Fitting a nanobody to a bacterial NifU domain

A tyrosine stands on a helix amid leucines, isoleucines and valines, with an arginine beside it. This largely nonpolar site belongs to our target, a bacterial NIF system FeS cluster assembly NifU N-terminal domain-containing protein. Every structure and binding effect here comes from computation rather than measurement.

Target sequence: MATKLDEREVTGAEAEPFYGRMNDPTASASVRGPCGDEMEFYLVIANGVIEDVRYYTEGCGQTRSCGAAVARRAKGRTVLDALSINPREIIEAQECLPREGRHCAILAVTTLYRAIADYLLAP

Starting nanobody: ELQLVESGGGLVQAGGSLTVSCAASGFTSDIYLMHWSRQAPGKERELVATIISRGGTLYADTVKGRFTISRDNAKNTLYLQMNSLKPEDTAMYYCARLDFDGLLQFYWGQGTQVTVSG

Here is the predicted structure of the unmutated complex.
Amino acid sequence: MATKLDEREVTGAEAEPFYGRMNDPTASASVRGPCGDEMEFYLVIANGVIEDVRYYTEGCGQTRSCGAAVARRAKGRTVLDALSINPREIIEAQECLPREGRHCAILAVTTLYRAIADYLLAP
Amino acid sequence: ELQLVESGGGLVQAGGSLTVSCAASGFTSDIYLMHWSRQAPGKERELVATIISRGGTLYADTVKGRFTISRDNAKNTLYLQMNSLKPEDTAMYYCARLDFDGLLQFYWGQGTQVTVSG
Repeated sequence: MATKLDEREVTGAEAEPFYGRMNDPTASASVRGPCGDEMEFYLVIANGVIEDVRYYTEGCGQTRSCGAAVARRAKGRTVLDALSINPREIIEAQECLPREGRHCAILAVTTLYRAIADYLLAP
Repeated sequence: ELQLVESGGGLVQAGGSLTVSCAASGFTSDIYLMHWSRQAPGKERELVATIISRGGTLYADTVKGRFTISRDNAKNTLYLQMNSLKPEDTAMYYCARLDFDGLLQFYWGQGTQVTVSG
């Protein structure tokens, strides 16, 4: 019964590796979008590099998909490089994202940027 | 009307120093990020230095220890002091600004050319 869990750990490609909240992050932020969806980002930053990322939302599948896309692009980047992640590239990476769903990409990128700002503004 | 205007570029000998400036007008946010980027012919644009409105700064490894980003709030002007210049620093230098409480959109200047002869 327990052996099939190992196959998912090895592939990892279909998992939600970035979803969930994080205890004791280096930096975090929460932003509420105009549709009422909320996005949370949690970052572990060491030596200016984003070493781990988590996002959380109770929003729709589009909001989750945008959060995942942003998190995937942010992990492993320096905080400077991560500031080049923009909503257009998230929208373009999402197959069939309707115009109403574009605010989800904006929300996810905004939340990442606010988490980075939280880090940079810390005393 | 929101505007960023770079100035102060020019020709400088290797090992020399130069300061470039970016005058900002029309911006009202107190929570923002500004940065300098550069682009050499045939190369991708590269982030050089970043400053957050409360004074936090970050630098690319290629310029650490040689370049200093700073801001004069009274003049609404961003500076990049460049010391120990190398021919590899030759590029068009661009100022950019992002307001965290506005449209999530970078505003860019037209750039100022820095040429380091060696």

Numbering runs sequentially along each chain, without an antibody scheme. Initially, the binder's CDR3 loop surrounds target Tyr113 with Leu98, Phe100, Leu104 and Phe106, while CDR2 covers target Val79, Leu80, Leu120 and Leu121. Each mutant makes replacements in the best binder so far, the reference, and is compared with it.

In your view, is phenylalanine in place of Ile31, with alanine in place of Leu104, a gain or a loss?

Result: a predicted gain, and this becomes the reference. Phe31 reaches target Leu121, where isoleucine had no steady partner. Ala104 gives up target Val109 and Tyr113 but makes a backbone hydrogen bond to Thr110, and binder Leu103 settles against target Pro34 and Ile106. Either replacement could be responsible.

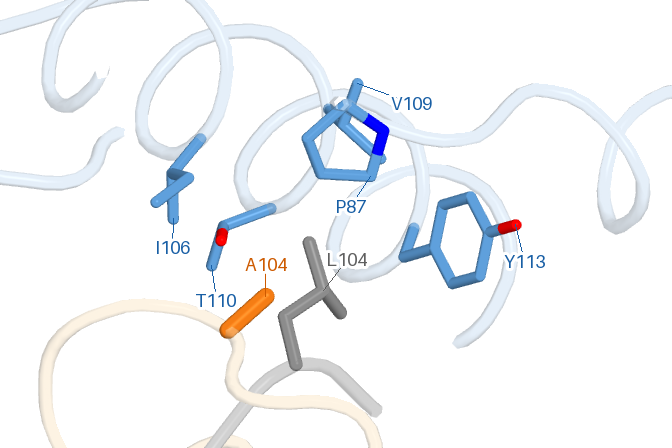
Alanine (new, orange) replaces Leu104 (old, gray) near target Val109, Thr110 and Tyr113 (blue). Here and below, any dashes link polar atoms that lie close in one sampled model; only those that persist from model to model count as bonds in the text.

Does isoleucine in place of Leu98 gain or lose affinity?

Result: a large gain in predicted affinity, and we keep it. Both isomers rest on target Tyr113, and binder Phe31 leaves target Leu121, so the contacts do not explain the gain. Perhaps branching nearer the backbone steadies CDR3.

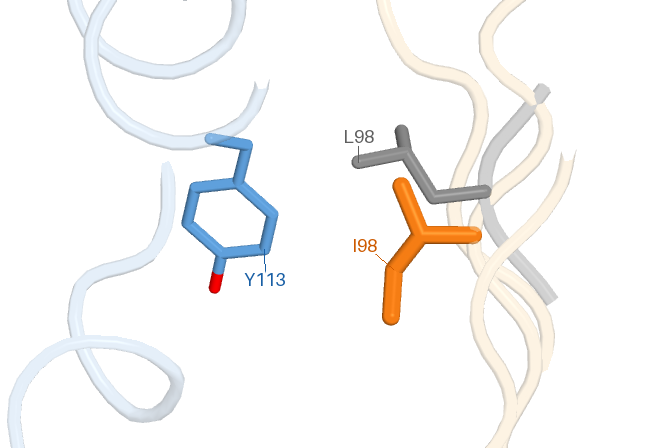
Isoleucine replaces Leu98 beside target Tyr113.

Should we prioritize serine in place of Ile52, with leucine in place of Phe100?

Result: yes, modelled binding rises, and both carry forward. In CDR2, Ser52 keeps target Leu120 but gives up Ala117 and Leu121. Leu100 preserves the contacts with target Tyr113 and Arg114, and binder His35 now meets target Leu83. The slimmer leucine may let the surfaces settle together, but we cannot separate its effect from serine's.

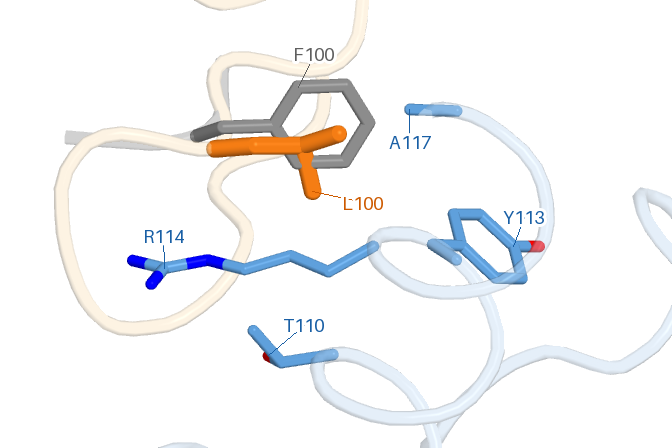
Leucine replaces Phe100 near target Tyr113 and Arg114.

Does phenylalanine in place of both His35 and Leu58 enhance binding?

Result: no, predicted binding falls sharply. The nanobody shifts. Phe35, in CDR1, adds target Leu80 to Leu83, but CDR2 position 58 abandons target Val79, Leu80 and Leu120 for Pro123. Leaving that nonpolar cluster is plausibly costly.

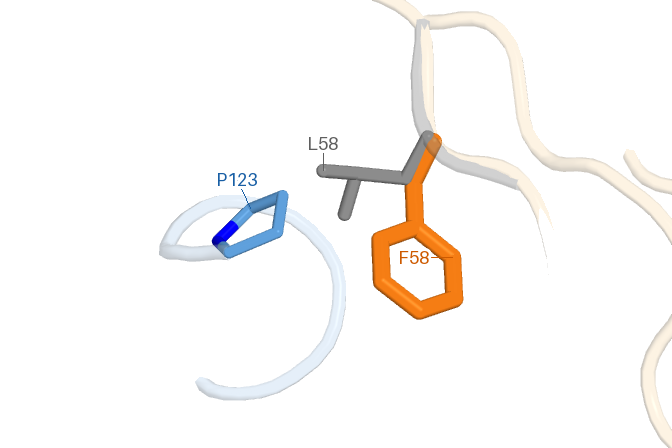
Phenylalanine replaces Leu58 near target Pro123, with the old binder laid onto the new pose.

How does threonine in place of Phe31, with tyrosine in place of Leu100, look for binding?

Result: very poor, with computed binding far weaker. In the reference, Phe31 of CDR1 lies against target Arg114 and Ala117; the shorter threonine finds no lasting contact. Tyr100 retains target Arg114 but trades Tyr113 for Ala117. Either loss of packing could matter.

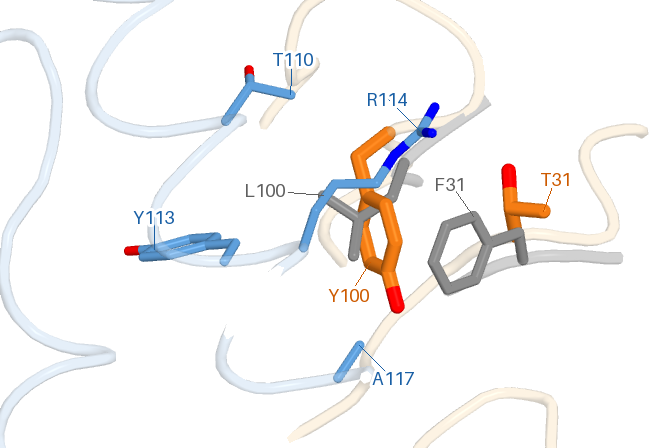
Tyrosine replaces Leu100 and threonine replaces Phe31 near target Tyr113, Arg114 and Ala117.

Would you call isoleucine in place of His35, with tyrosine in place of Leu58, a gain or a loss?

Result: a large predicted loss. Ile35 only grazes target Leu83. Tyr58 hydrogen-bonds to the backbone of target Gly48 and keeps Val79 and Leu120, but loses Leu80. The new bond apparently cannot repay the packing lost here and elsewhere.

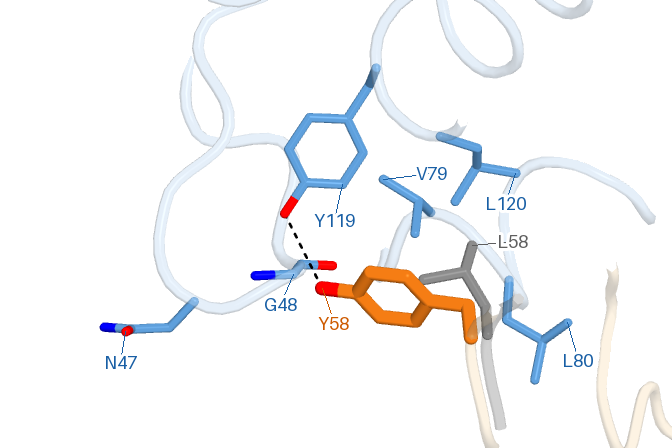
Tyrosine replaces Leu58 near target Gly48, Val79, Leu80 and Leu120.

Does phenylalanine in place of Arg54 lose or gain affinity?

Result: neither; expected affinity is about the same, and the reference stays. Either CDR2 side chain leans on target Leu121, though binder Ser52 loses target Leu120. Arginine's hydrocarbon stem may serve as well as a ring.

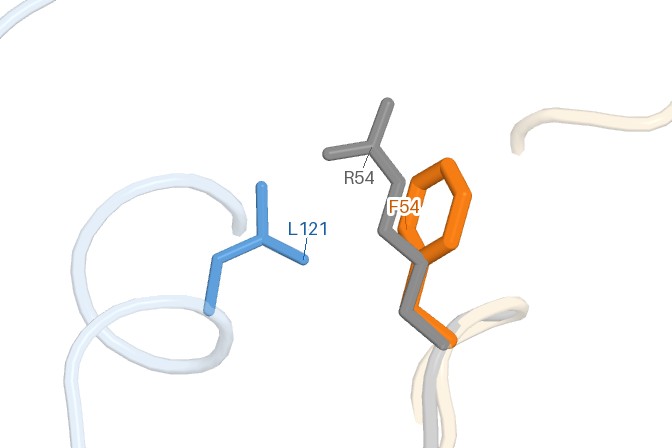
Phenylalanine replaces Arg54 beside target Leu121.

Should arginine in place of Leu103 be a priority?

Result: no, modelled binding drops steeply. Leucine fits against target Pro34, Ile106 and Leu107, where a loop meets a helix. Arginine keeps only the proline, which suggests that this greasy corner accommodates a charged group poorly.

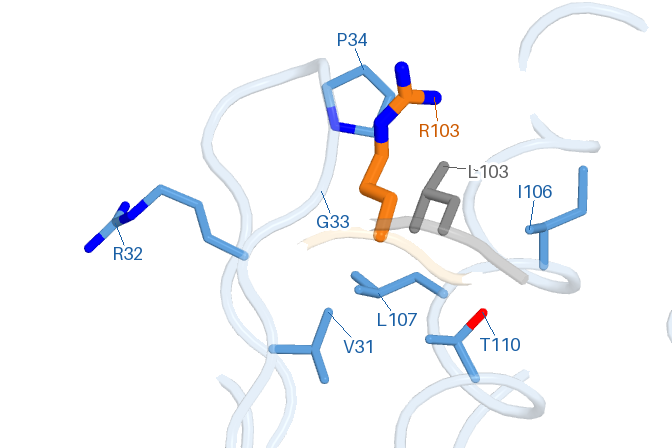
Arginine replaces Leu103 near target Pro34, Ile106 and Leu107.

Does phenylalanine in place of Leu100, with leucine in place of Ala104, enhance binding?

Result: no, it greatly reduces predicted binding. Both restored residues touch more: Phe100 adds target Ala117, and Leu104 adds target Pro87, Val109 and Tyr113. Yet binder His35 and Leu47 lose target Leu83 and Ser84, respectively. Bulk in CDR3 may disturb the fit elsewhere.

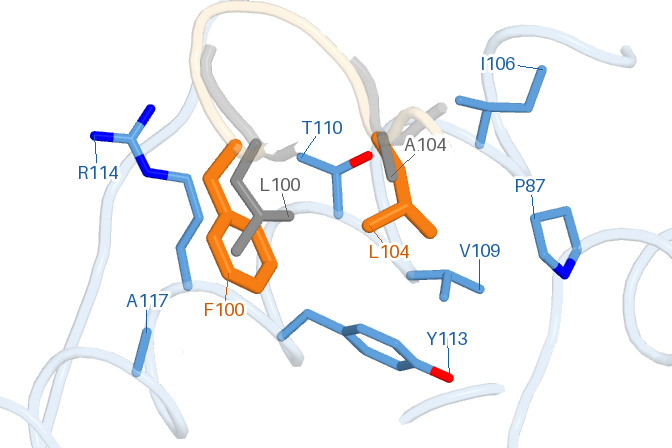
Phenylalanine replaces Leu100 and leucine replaces Ala104 near target Pro87, Val109, Tyr113 and Ala117.

How does asparagine in place of Ala104 look?

Result: poor; computed binding deteriorates markedly. Asparagine still touches target Thr110, but the backbone hydrogen bond disappears. A larger, polar side chain may keep the loop from sitting close to the helix.

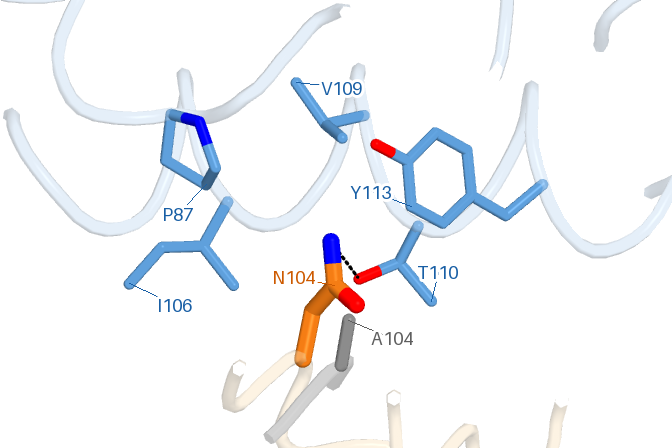
Asparagine replaces Ala104 near target Val109, Thr110 and Tyr113.

Is leucine in place of Gly56, with aspartate in place of Gly102, a gain or a loss?

Result: a heavy predicted loss. In CDR2, Leu56 lies against target Leu120 and Leu121, where glycine merely brushes Leu120. In CDR3, Asp102 exchanges faint contacts with target Thr110 and Arg114 for a backbone hydrogen bond to Arg114. These contacts do not account for the loss; one loop or both may need glycine's backbone freedom.

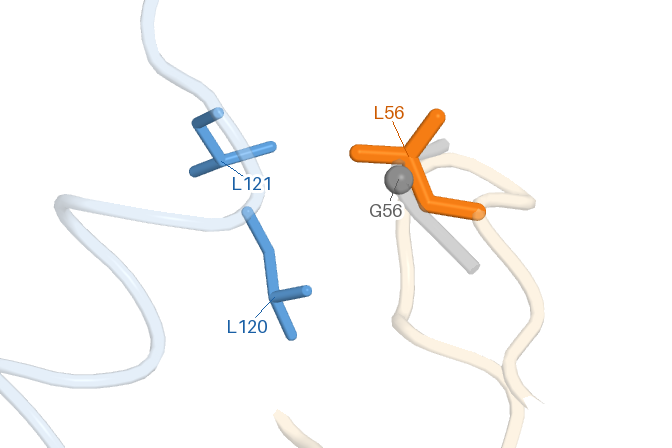
Leucine replaces Gly56 near target Leu120 and Leu121.

Does valine in place of Arg54, with histidine in place of Ala104, lose or gain affinity?

Result: it loses a great deal of predicted affinity. Val54 still meets target Leu121. His104 keeps the backbone bond to target Thr110 but moves its packing to Pro87 and Ile106. This fits a preference for smallness at binder position 104, though valine may share the blame.

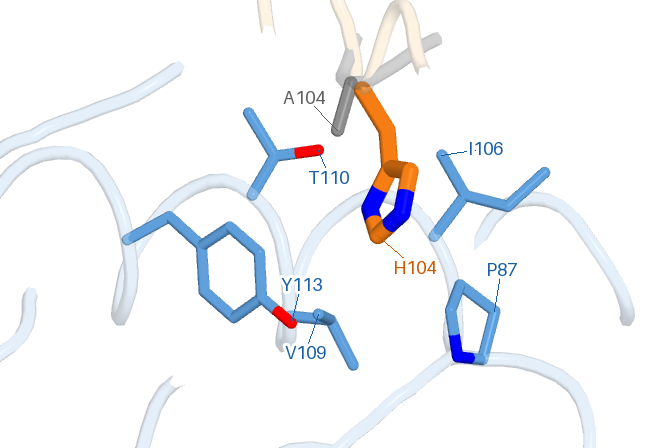
Histidine replaces Ala104 near target Pro87, Ile106 and Thr110.

Should we prioritize glutamine in place of Phe31, with methionine in place of Arg54?

Result: no, expected binding falls drastically. In the reference, Phe31 covers target Arg114 and Ala117, and binder Arg54 touches target Leu121. The mutant cannot be placed reliably on the target, so we have no new contacts to explain the fall.

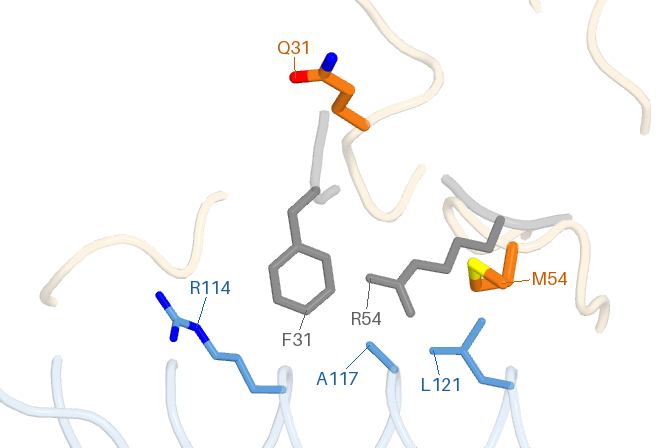
Glutamine replaces Phe31 and methionine replaces Arg54 near target Arg114, Ala117 and Leu121, with the mutant laid onto the reference's pose.

Does leucine in place of Ile98 enhance binding in the present reference?

Result: no, it strongly reduces computed binding. Leucine still rests on target Tyr113, which binder Ala104 now touches too. However, binder His35, Leu47 and Phe106 lose target Leu83, Ser84 and Pro87, respectively. The branching at position 98 seems to influence how the wider interface seats.

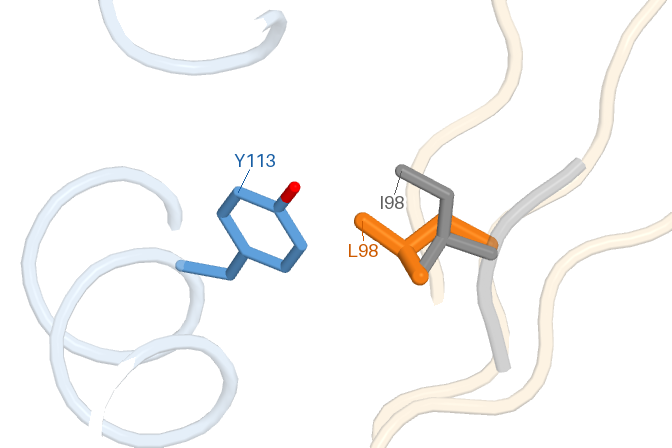
Leucine replaces Ile98 beside target Tyr113.

How does tryptophan in place of Phe31, with phenylalanine in place of Ser52, look for binding?

Result: promising; predicted binding improves, and this is the new reference. Trp31 keeps target Ala117 but leaves Arg114. Where serine touches only target Leu120, Phe52 spans target Leu83, Ile116, Ala117 and Leu120. Binder Leu33 moves from target Leu83 to Tyr113, while binder His35 and Thr50 lose target Leu83 and Leu80, respectively. Covering that nonpolar patch with a ring plausibly outweighs these losses, though tryptophan may contribute too.

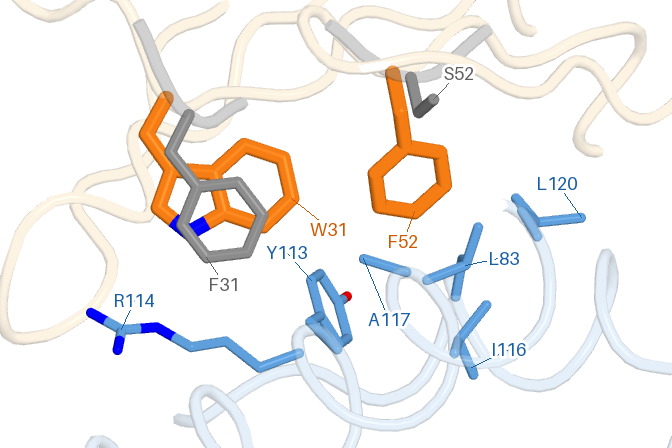
Phenylalanine replaces Ser52 and tryptophan replaces Phe31 near target Leu83, Ile116, Ala117 and Leu120.

Would you call tryptophan in place of Phe52, with phenylalanine in place of Leu100, a gain or a loss?

Result: a predicted loss. Trp52 reaches the same target residues as phenylalanine, so its bulk finds no new partner. Phe100 keeps its backbone bond to target Arg114 but shifts its packing from Tyr113 to that arginine, and binder Arg54 loses target Leu121. Either larger side chain may crowd the interface.

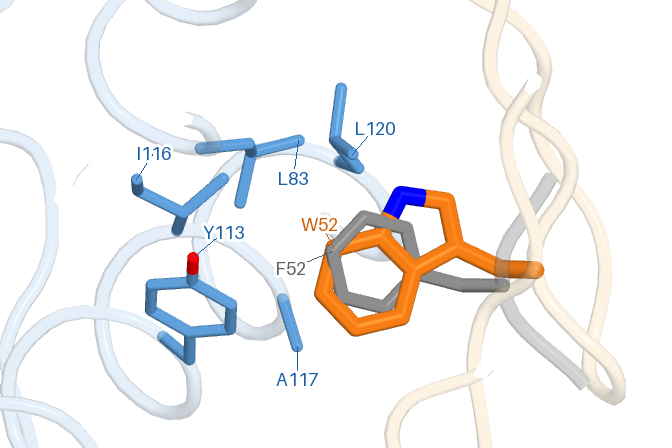
Tryptophan replaces Phe52 near target Leu83, Ile116, Ala117 and Leu120.

Does tryptophan in place of Leu33, with methionine in place of Phe106, lose or gain affinity?

Result: it loses modelled affinity. In CDR1, Trp33 leaves target Tyr113 for Leu83, Ile116, Ala117 and Leu120, the patch that binder Phe52 already covers. Phe52 then trades target Leu83 and Ile116 for Leu121, and binder Trp31 loses target Ala117, so the rings appear to compete. Met106 keeps target Pro87 and Tyr113 and adds Asn86; its share in the outcome is unknown.

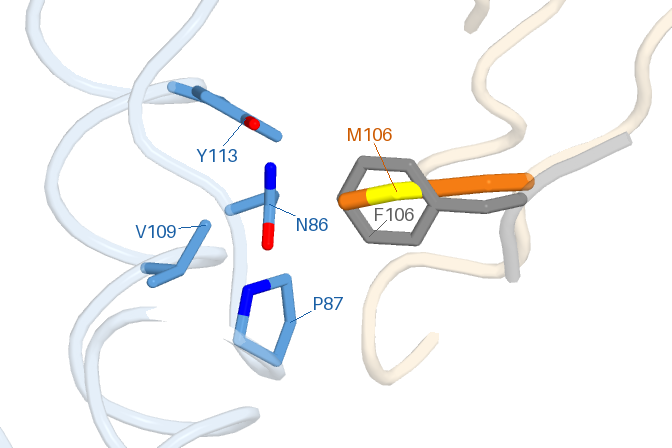
Methionine replaces Phe106 near target Asn86, Pro87 and Tyr113.

The best design overall carries Trp31, Phe52, Ile98, Leu100 and Ala104, and is predicted to bind far better than the starting nanobody, with a confidently modelled interface.

Final nanobody: ELQLVESGGGLVQAGGSLTVSCAASGFTSDWYLMHWSRQAPGKERELVATIFSRGGTLYADTVKGRFTISRDNAKNTLYLQMNSLKPEDTAMYYCARIDLDGLAQFYWGQGTQVTVSG

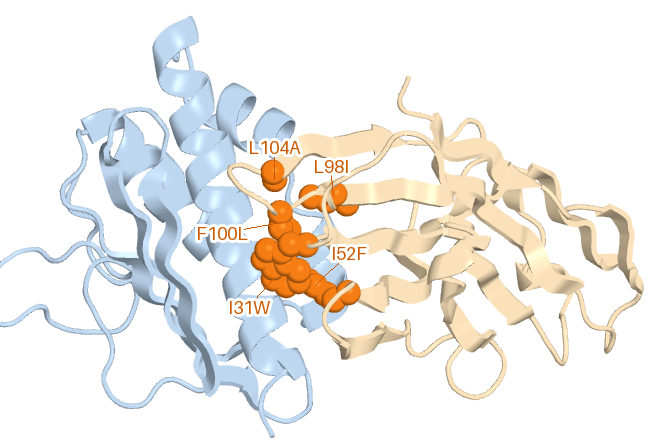
The whole final complex shows the target in pale blue and the binder in pale orange, with side chains that differ from the start as orange spheres.

So what does this target want? The predictions favor closely fitted nonpolar side chains. In CDR3, Ile98, Leu100 and Phe106 gather around target Tyr113, with isoleucine over leucine at 98 the clearest single lesson. Binder Leu103 covers target Pro34, Ile106 and Leu107, while the small Gly102 and Ala104 make backbone hydrogen bonds to target Arg114 and Thr110. Elsewhere on the binder, they favor an aromatic at 31 near target Ala117, phenylalanine at 52 between target Leu83 and Leu120, and leucine at 58 against target Val79 and Leu80. Position 54 accepts arginine or phenylalanine.

The predictions argue against arginine at binder position 103 and against enlarging Ala104. Less certainly, since the replacements come in pairs, they disfavor polar residues at 31, rings at 58 or 100, tryptophan at 33 or 52, and giving up the glycines at 56 and 102. When a side chain gains contacts, check what its neighbors lose.